User: The target is an HTH luxR-type domain-containing protein from Actinomycetota: MPLPVDVDKPGTLDRLTPREREVLDHVARGATNRAIASALFITEKTASVHVGNVIAKLGVSNRGEAAALARSVRSDRDT
The starting nanobody is: QVQLVESGGGLVQAGGSLRLSCAASGFTSNHLTGHWYRQAPGKEREWVAAIIMSSGSTHYADSVKGRFTISRDNAKNTVYLQMNSLKPEDTAVYYCNVIEYTPSGNVYNYWGQGTQVTVSS

In silico complex, binder last:
């Protein structure tokens, strides 16, 4: 389990970057790293790094958990 | 105001059990991930366990699998760590950590003050 960002700075706001939000949207729909790379015009390695950063920032353990969390959040809002 | 209050630490003999609690209040979102970390004297803080509050999905560090159980009580908005078969190596300050992911896309990271666990041989 990777450590959450800024474990020594309680209450600090962490944001997903705009690119990380895009990556998470694709992950929520079940996209592979290859599909994400194609959609965003980046390499598969770069897509994999973004997925890893998203997983760490959300404090979850894998892309499936990140996807489930993202779907839950979107169902609670109209954007 | 978000508040995290840990309790349940103490002195226990090897082989014994303790149950830690982390009472969480003031959150505006139900999309939380709860964690326990620990820090022994002279060592870096290490991750122990995680629970995704909405799904109840749990994860553990290899060093505690089979001995520790993370859980939650939705009615009390509380995260627990049941620690069984305790070893002197489990001696540490235990910290509750909550990560809040909001509908606006923001991530917030909160820490409690910690509770001491001491396991004597």
């Amino acid at each position: 389990m990777p450590l959450p960002v800024d474990v020594d700075k309680p209450g600090t706001l962490d944001r997903l970057t705009p690119r990380e939000r895009e990556v998470l949207d694709h992950v929520a729909r079940g996209a592979t790293n290859r599909a994400i790379a194609s959609a965003l015009f980046i390499t598969e390695k770069t897509a994999s790094v973004h997925v890893g950063n998203v997983i760490a920032k959300l404090g979850v353990s894998n892309r499936g958990e990140a996807a489930a969390l993202a779907r839950s959040v979107r169902s609670d809002r109209d954007t | 105001q978000v508040q995290l209050v840990e309790s349940g630490g103490g002195l226990v003999q090897a082989g014994g059990s303790l149950r830690l609690s982390c009472a969480a209040s003031g959150f505006t979102s139900n999309h939380l991930t709860g964690h326990w970390y620990r820090q022994a004297p002279g060592k870096e803080r290490e991750w122990v366990a995680a629970i995704i509050m909405s799904s109840g999905s749990t994860h553990y560090a290899d060093s505690v699998k089979g001995r520790f159980t993370i859980s939650r009580d939705n009615a009390k908005n509380t995260v627990y760590l049941q620690m069984n078969s305790l070893k002197p190596e489990d001696t540490a300050v235990y910290y509750c950590n909550v990560i809040e992911y909001t509908p606006s896309g923001n991530v917030y990271n909160y820490w409690g003050q910690g509770t001491q666990v001491t396991v004597s041989s």
Where do they meet?

Expert: Numbering runs sequentially along each chain, with no antibody scheme. The nanobody covers a hydrophobic patch formed by target L24, L58, L69 and V73, bordered by charged residues such as R21, E65 and D76. Its CDR3 also runs along the target loop from G11 to L16. Every structure and outcome here is a model's prediction rather than an experimental measurement.

User: The starting design is our reference. What does N30R+P103R do?

Expert: Predicted affinity rises, so the pair becomes the reference. In CDR1, N30 has no stable partner, whereas R30 forms a salt bridge with target D76. In CDR3, R103 keeps proline's contact with target V73 and also reaches R77. Either mutation could be responsible.

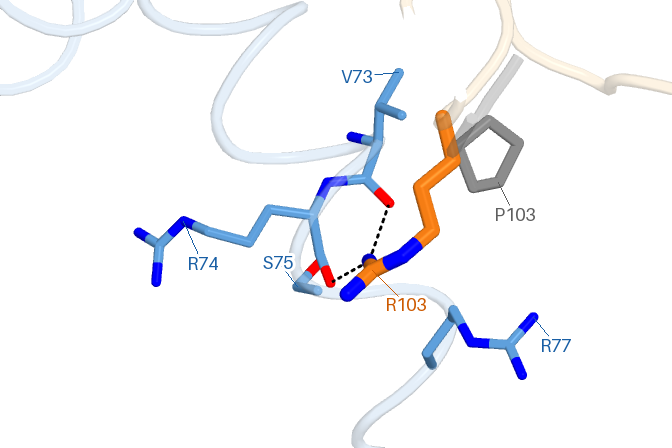
P103R beside target V73 and R77, with the old side chain gray, the new one orange and target residues blue. Throughout, dashed lines are the polar contacts of just the one model drawn; only those that persist from model to model count as bonds in the text.

User: What about I52F+V107Y?

Expert: Predicted affinity falls sharply, and the model cannot place the nanobody reliably. In the reference, I52 in CDR2 rests on target V60 and E65, and V107 in CDR3 lies against target D14 and L16. An aromatic ring may be too bulky at either spot.

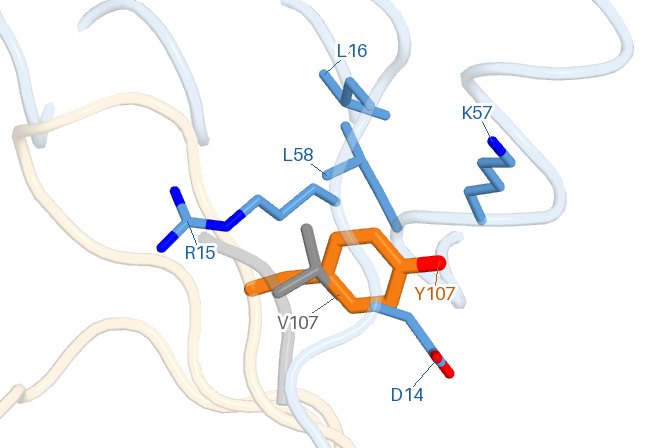
V107Y near target D14, R15 and L16.

User: And G105F?

Expert: It brings a steep fall in predicted affinity, with no dependable pose. G105 in CDR3 only grazes target R15, L16 and R21. A ring may lack room here, since the nanobody's Y101 already occupies the adjacent surface at target L16, L24 and V73.

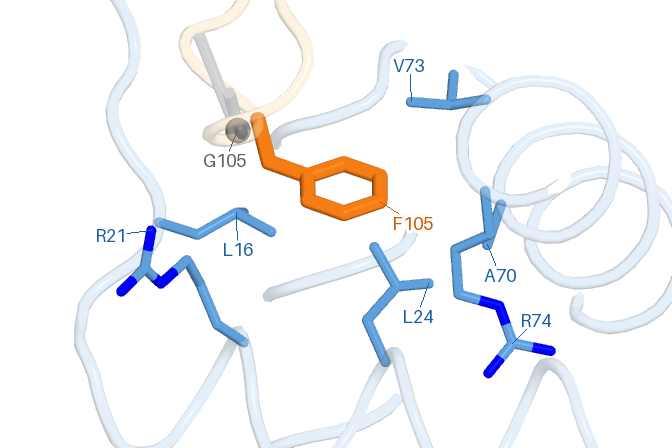
G105F among target R21, L24 and V73.

User: What happens with Y101L+G105F?

Expert: Predicted affinity rises, and both mutations are kept. L101 retains tyrosine's contacts with target L58, L69 and V73 but gives up L16 and L24. F105 nestles among target R21, L24, D25, A70, V73 and R74, with a backbone hydrogen bond to R21. Since G105F fares badly alone, the smaller leucine probably makes room for the ring.

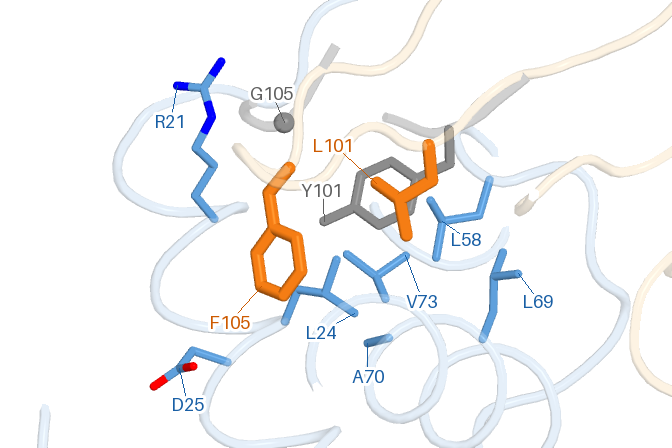
Y101L+G105F with target R21, L24, L58, L69 and V73.

User: How does F105I compare?

Expert: Predicted affinity falls, so phenylalanine stays. Isoleucine preserves the backbone bond and touches target R21 and V73, but loses L24, D25, A70 and R74. It is hydrophobic too, yet apparently too small to fill this pocket.

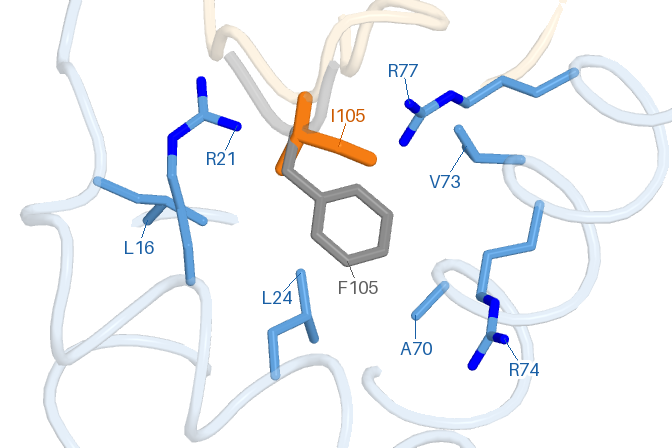
F105I beside target R21, L24 and V73.

User: What comes of I99E+Y110T?

Expert: A large fall in predicted affinity, without a trustworthy pose. In the reference's CDR3, I99 leans on target L58 and Y110 covers target G11. Placing a charge against leucine is plausibly costly, though losing the tyrosine ring could also matter.

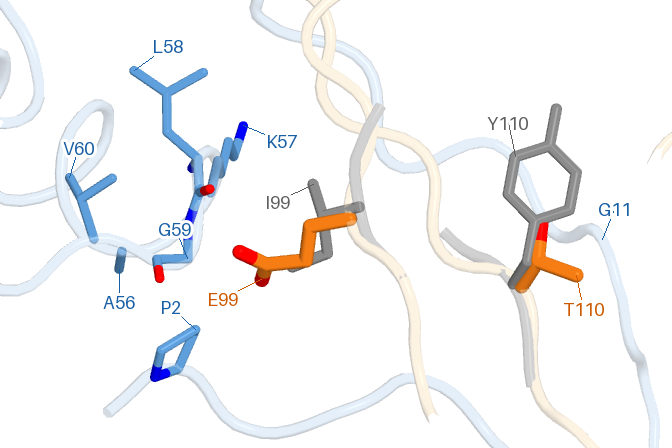
I99E+Y110T overlaid on the reference pose, near target G11 and L58.

User: And H35M?

Expert: Predicted affinity falls. H35 in CDR1 sits against target G59 and hydrogen-bonds to its backbone. Methionine cannot donate that bond and only brushes G59. The pose moves as well, suggesting that histidine helps position the nanobody.

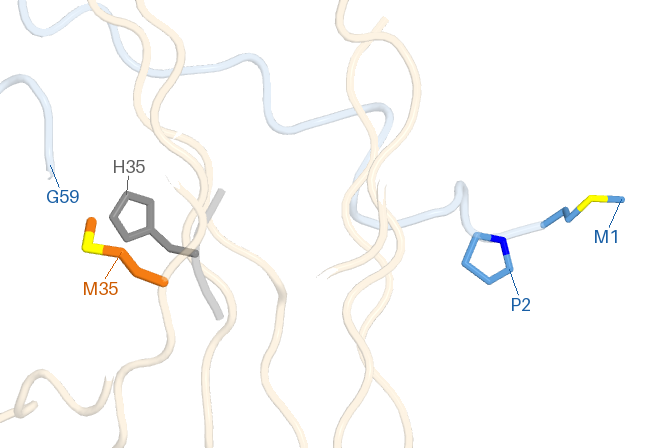
H35M next to target G59.

User: How does I99L+Y110H fare?

Expert: Predicted affinity falls a long way. L99 touches target G59 instead of L58, and H110 loses tyrosine's hold on target G11. The nanobody's T33 also loses its bond to the L58 backbone. Shape seems to matter at one or both positions, even with fairly similar replacements.

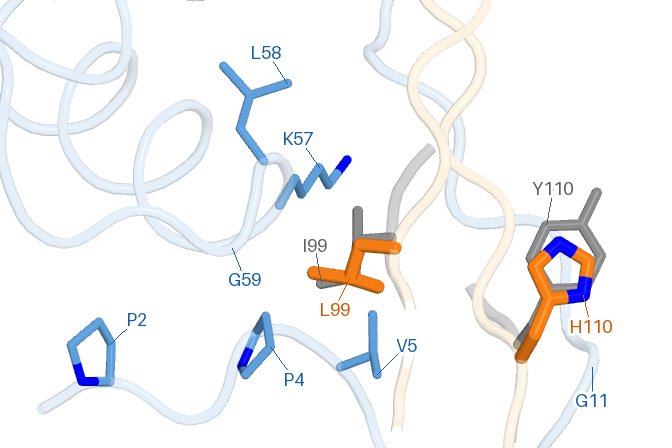
I99L+Y110H with target G11, L58 and G59.

User: What about A50G+V107F?

Expert: The fall in predicted affinity is large. Position 50 in CDR2 has no lasting target contact either way. F107 adds target R15 and K57 to valine's contacts, but the pose shifts and F105 loses target D25. The ring may displace the nanobody, or glycine may loosen its fold.

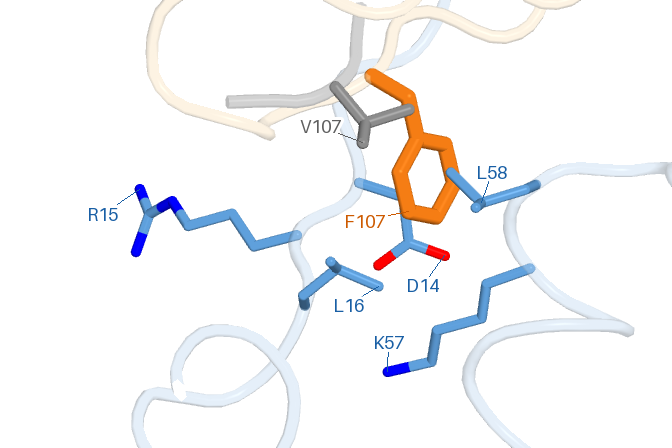
V107F near target D14, R15, L16 and K57.

User: What does S54T+N109D do?

Expert: Predicted affinity rises, making this the reference. Position 54 in CDR2 only skims target L69, before and after. In CDR3, N109 touches target V5 and shares a backbone hydrogen bond with T12, while D109 instead forms a salt bridge with target R15. That charge pairing is the likelier cause, though it is not tested alone.

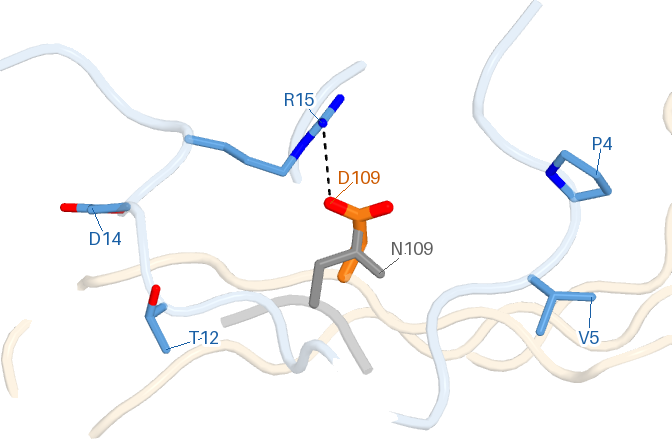
N109D with target V5, T12 and R15.

User: And F105V+V107N?

Expert: Predicted affinity falls heavily, and no reliable pose emerges. Valine is much smaller than the ring filling the pocket by target L24 and V73. Asparagine puts a polar group where V107 now meets target R15 and L16. Both could cost hydrophobic contact.

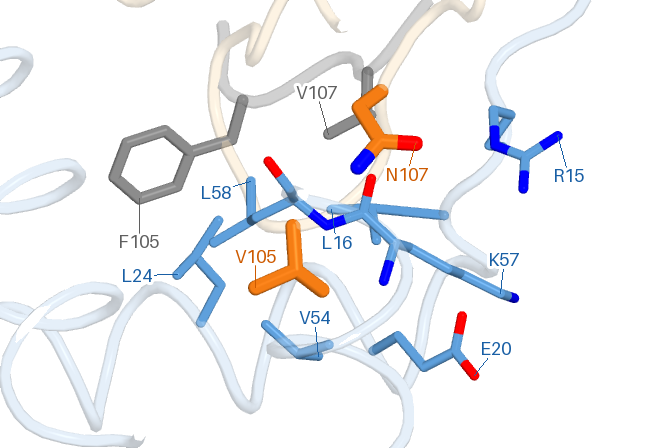
F105V+V107N overlaid on the reference pose, near target R15, L16 and L24.

User: What happens with H31Y+F105E?

Expert: Again predicted affinity falls steeply, leaving the pose uncertain. In the reference, H31 in CDR1 hydrogen-bonds to target S72 and D76, a geometry the longer tyrosine may not match. Glutamate would bring a charge into the F105 pocket, near target L24 and the like-charged D25. Their effects cannot be separated.

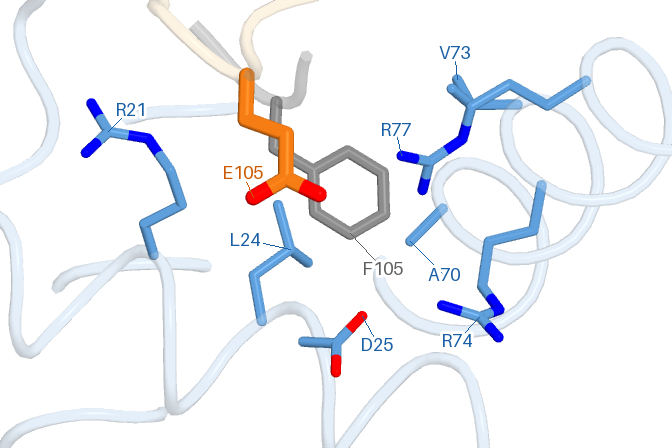
F105E overlaid on the reference pose, among target R21, L24, D25 and V73.

User: How about T33V?

Expert: Predicted affinity rises, and V33 is carried forward. This CDR1 position trades a hydrogen bond to the target L58 backbone for light contact with L58, G59, V60 and L69. Valine has threonine's shape without the hydroxyl, which may suit these mostly nonpolar neighbours. Elsewhere, nanobody S57 and Y110 gain hydrogen bonds to target E65 and G11, respectively.

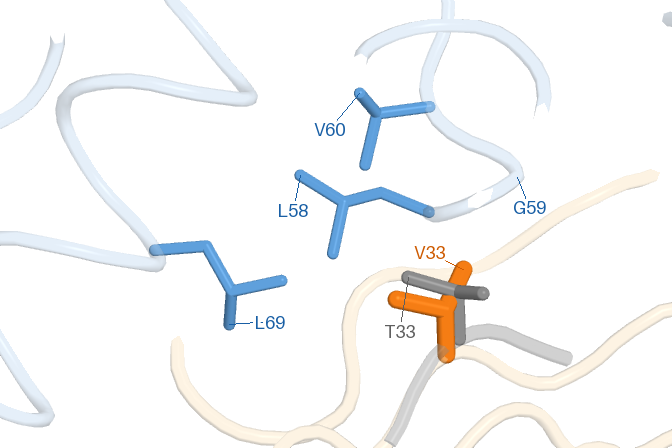
T33V beside target L58, G59, V60 and L69.

User: What is the effect of T54I+Y108P?

Expert: Predicted affinity falls markedly. I54 loses a faint contact with target L69. Y108 in CDR3 lies along target G11 through D14, a stretch that proline hardly reaches, and F105 loses its backbone bond to target R21. Proline may both remove a broad contact and distort the loop.

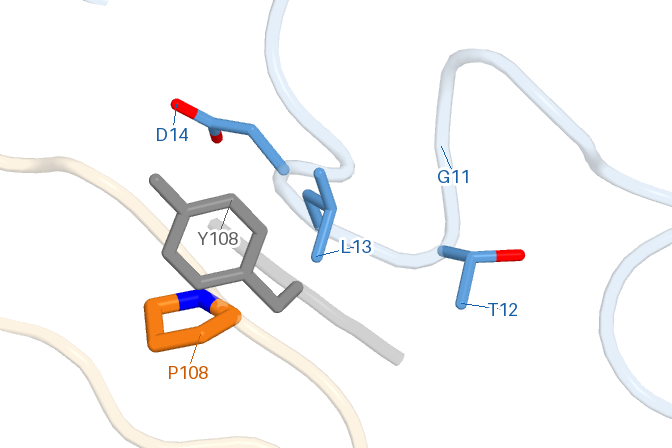
Y108P along target G11, T12, L13 and D14.

User: And I52A+Y108Q?

Expert: There is a large fall in predicted affinity. Alanine is too short to reach target V60 and E65 as I52 does, and Q108 keeps only target T12 of the ring's partners. F105's bond to target R21 disappears here too. Either truncating I52 or removing the ring could explain the result.

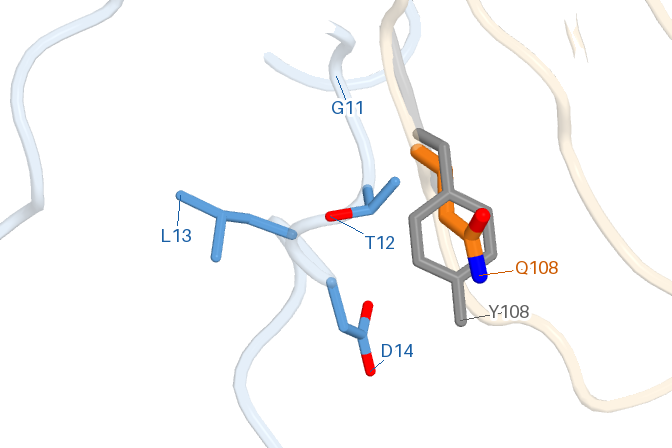
Y108Q along target G11, T12, L13 and D14.

User: What about S104I?

Expert: Predicted affinity holds about level, so the reference keeps serine. S104 in CDR3 just grazes target R21, and isoleucine adds only a glancing contact with R77. The position seems too peripheral to reward a hydrophobic side chain.

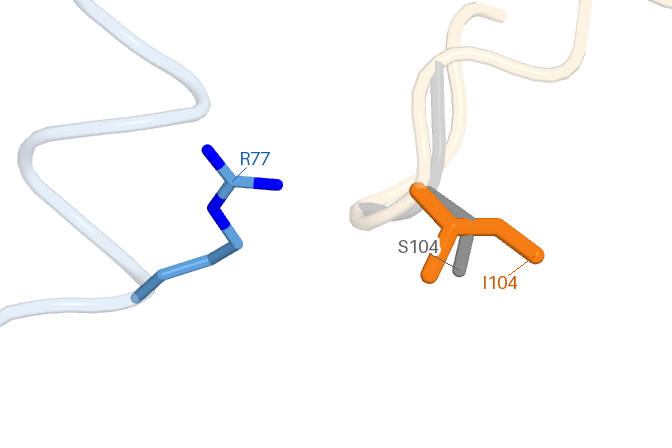
S104I near target R77.

User: How does R103L do?

Expert: Predicted affinity rises, and L103 joins the reference. The backbone hydrogen bond to target R77 remains while the side-chain contact disappears, so the contacts do not explain the gain. Removing a positive charge beside R77 may relieve repulsion, which would also suggest that N30R drives the opening round's gain.

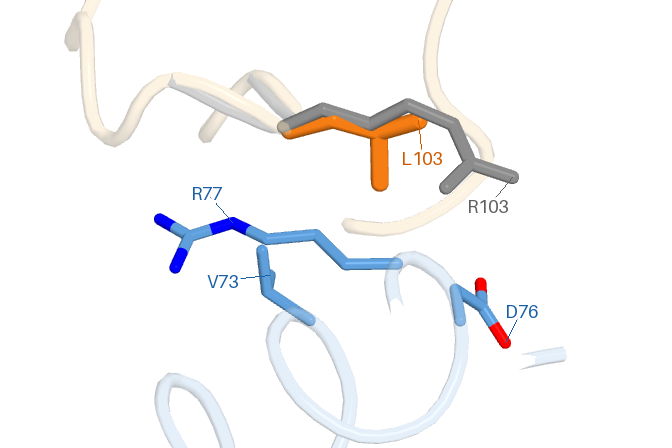
R103L beside target V73, D76 and R77.

User: And V107L+Y108F?

Expert: Predicted affinity is essentially unchanged, and the reference stands. L107 keeps the backbone bonds to target D14 and R15 and extends to K57 and L58. F108 loses target G11 but still covers T12 through D14. Unless the effects cancel, leucine is tolerated and the tyrosine hydroxyl is dispensable.

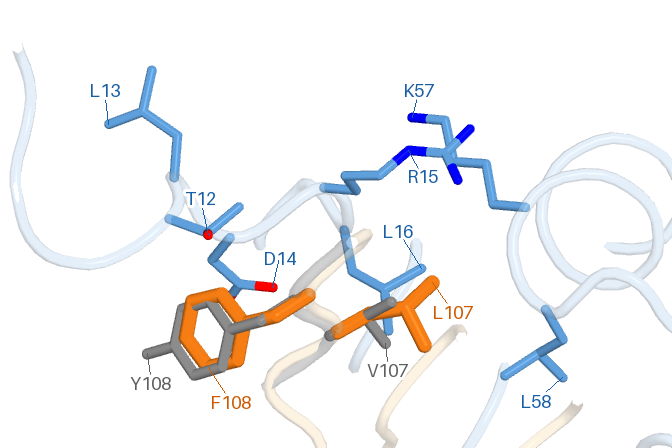
V107L+Y108F with target L13, D14, R15, K57 and L58.

User: What does H31M do?

Expert: Predicted affinity falls sharply, so histidine stays. Methionine lies against target L69, S72, V73 and D76 but loses the hydrogen bonds to S72 and D76. Broader nonpolar contact apparently cannot replace them.

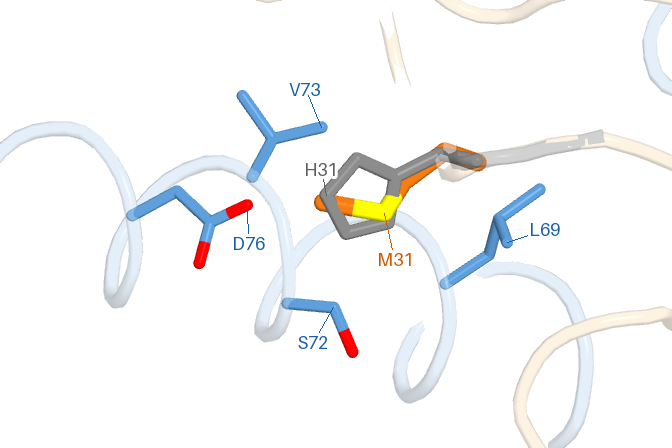
H31M among target L69, S72, V73 and D76.

User: Which design is best overall?

Expert: The reference from the R103L round, which carries N30R+T33V+S54T+Y101L+P103L+G105F+N109D relative to the start. Its predicted affinity is far higher, and its interface is modelled with confidence.
Its sequence is: QVQLVESGGGLVQAGGSLRLSCAASGFTSRHLVGHWYRQAPGKEREWVAAIIMTSGSTHYADSVKGRFTISRDNAKNTVYLQMNSLKPEDTAVYYCNVIELTLSFNVYDYWGQGTQVTVSS

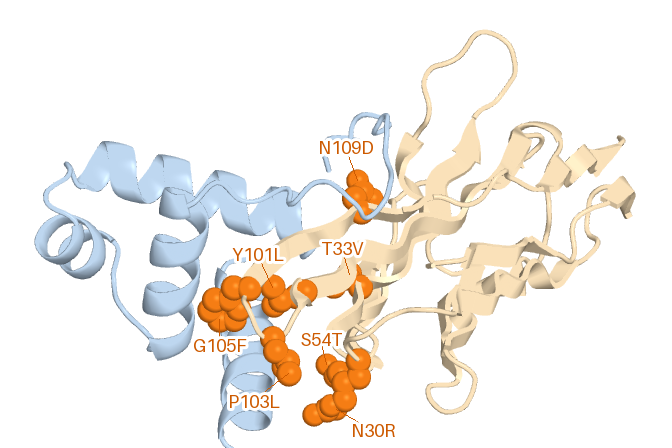
The whole final complex, with the target pale blue, the nanobody pale orange and side chains that differ from the start as orange spheres.

User: So what does this target want from a binder?

Expert: The predictions favor a closely fitted hydrophobic core. Nanobody F105 fills the pocket by target L24, A70 and V73, paired with the smaller L101 over target L58 and L69. Valine suits position 33, and I52 and I99 appear worth keeping, though they are only changed in pairs.

Around that core, the predictions favor hydrogen-bonding histidines: H31 for target S72 and D76, and H35 for the G59 backbone. Complementary charges also appear in improved designs, with R30 facing target D76 and D109 near target R15, although that second salt bridge is absent from the final model. Leucine is preferred to arginine at 103, beside target R77. Along the target's G11 to L16 loop, the best designs have an aliphatic residue at 107, an aromatic ring at 108 and tyrosine at 110.

They disfavor combining Y101 with F105, shrinking F105, and swapping H31 or H35 for methionine. With less certainty, since the evidence comes from paired mutations, they also argue against charges at 99 or 105 and aromatic rings at 52 or 107.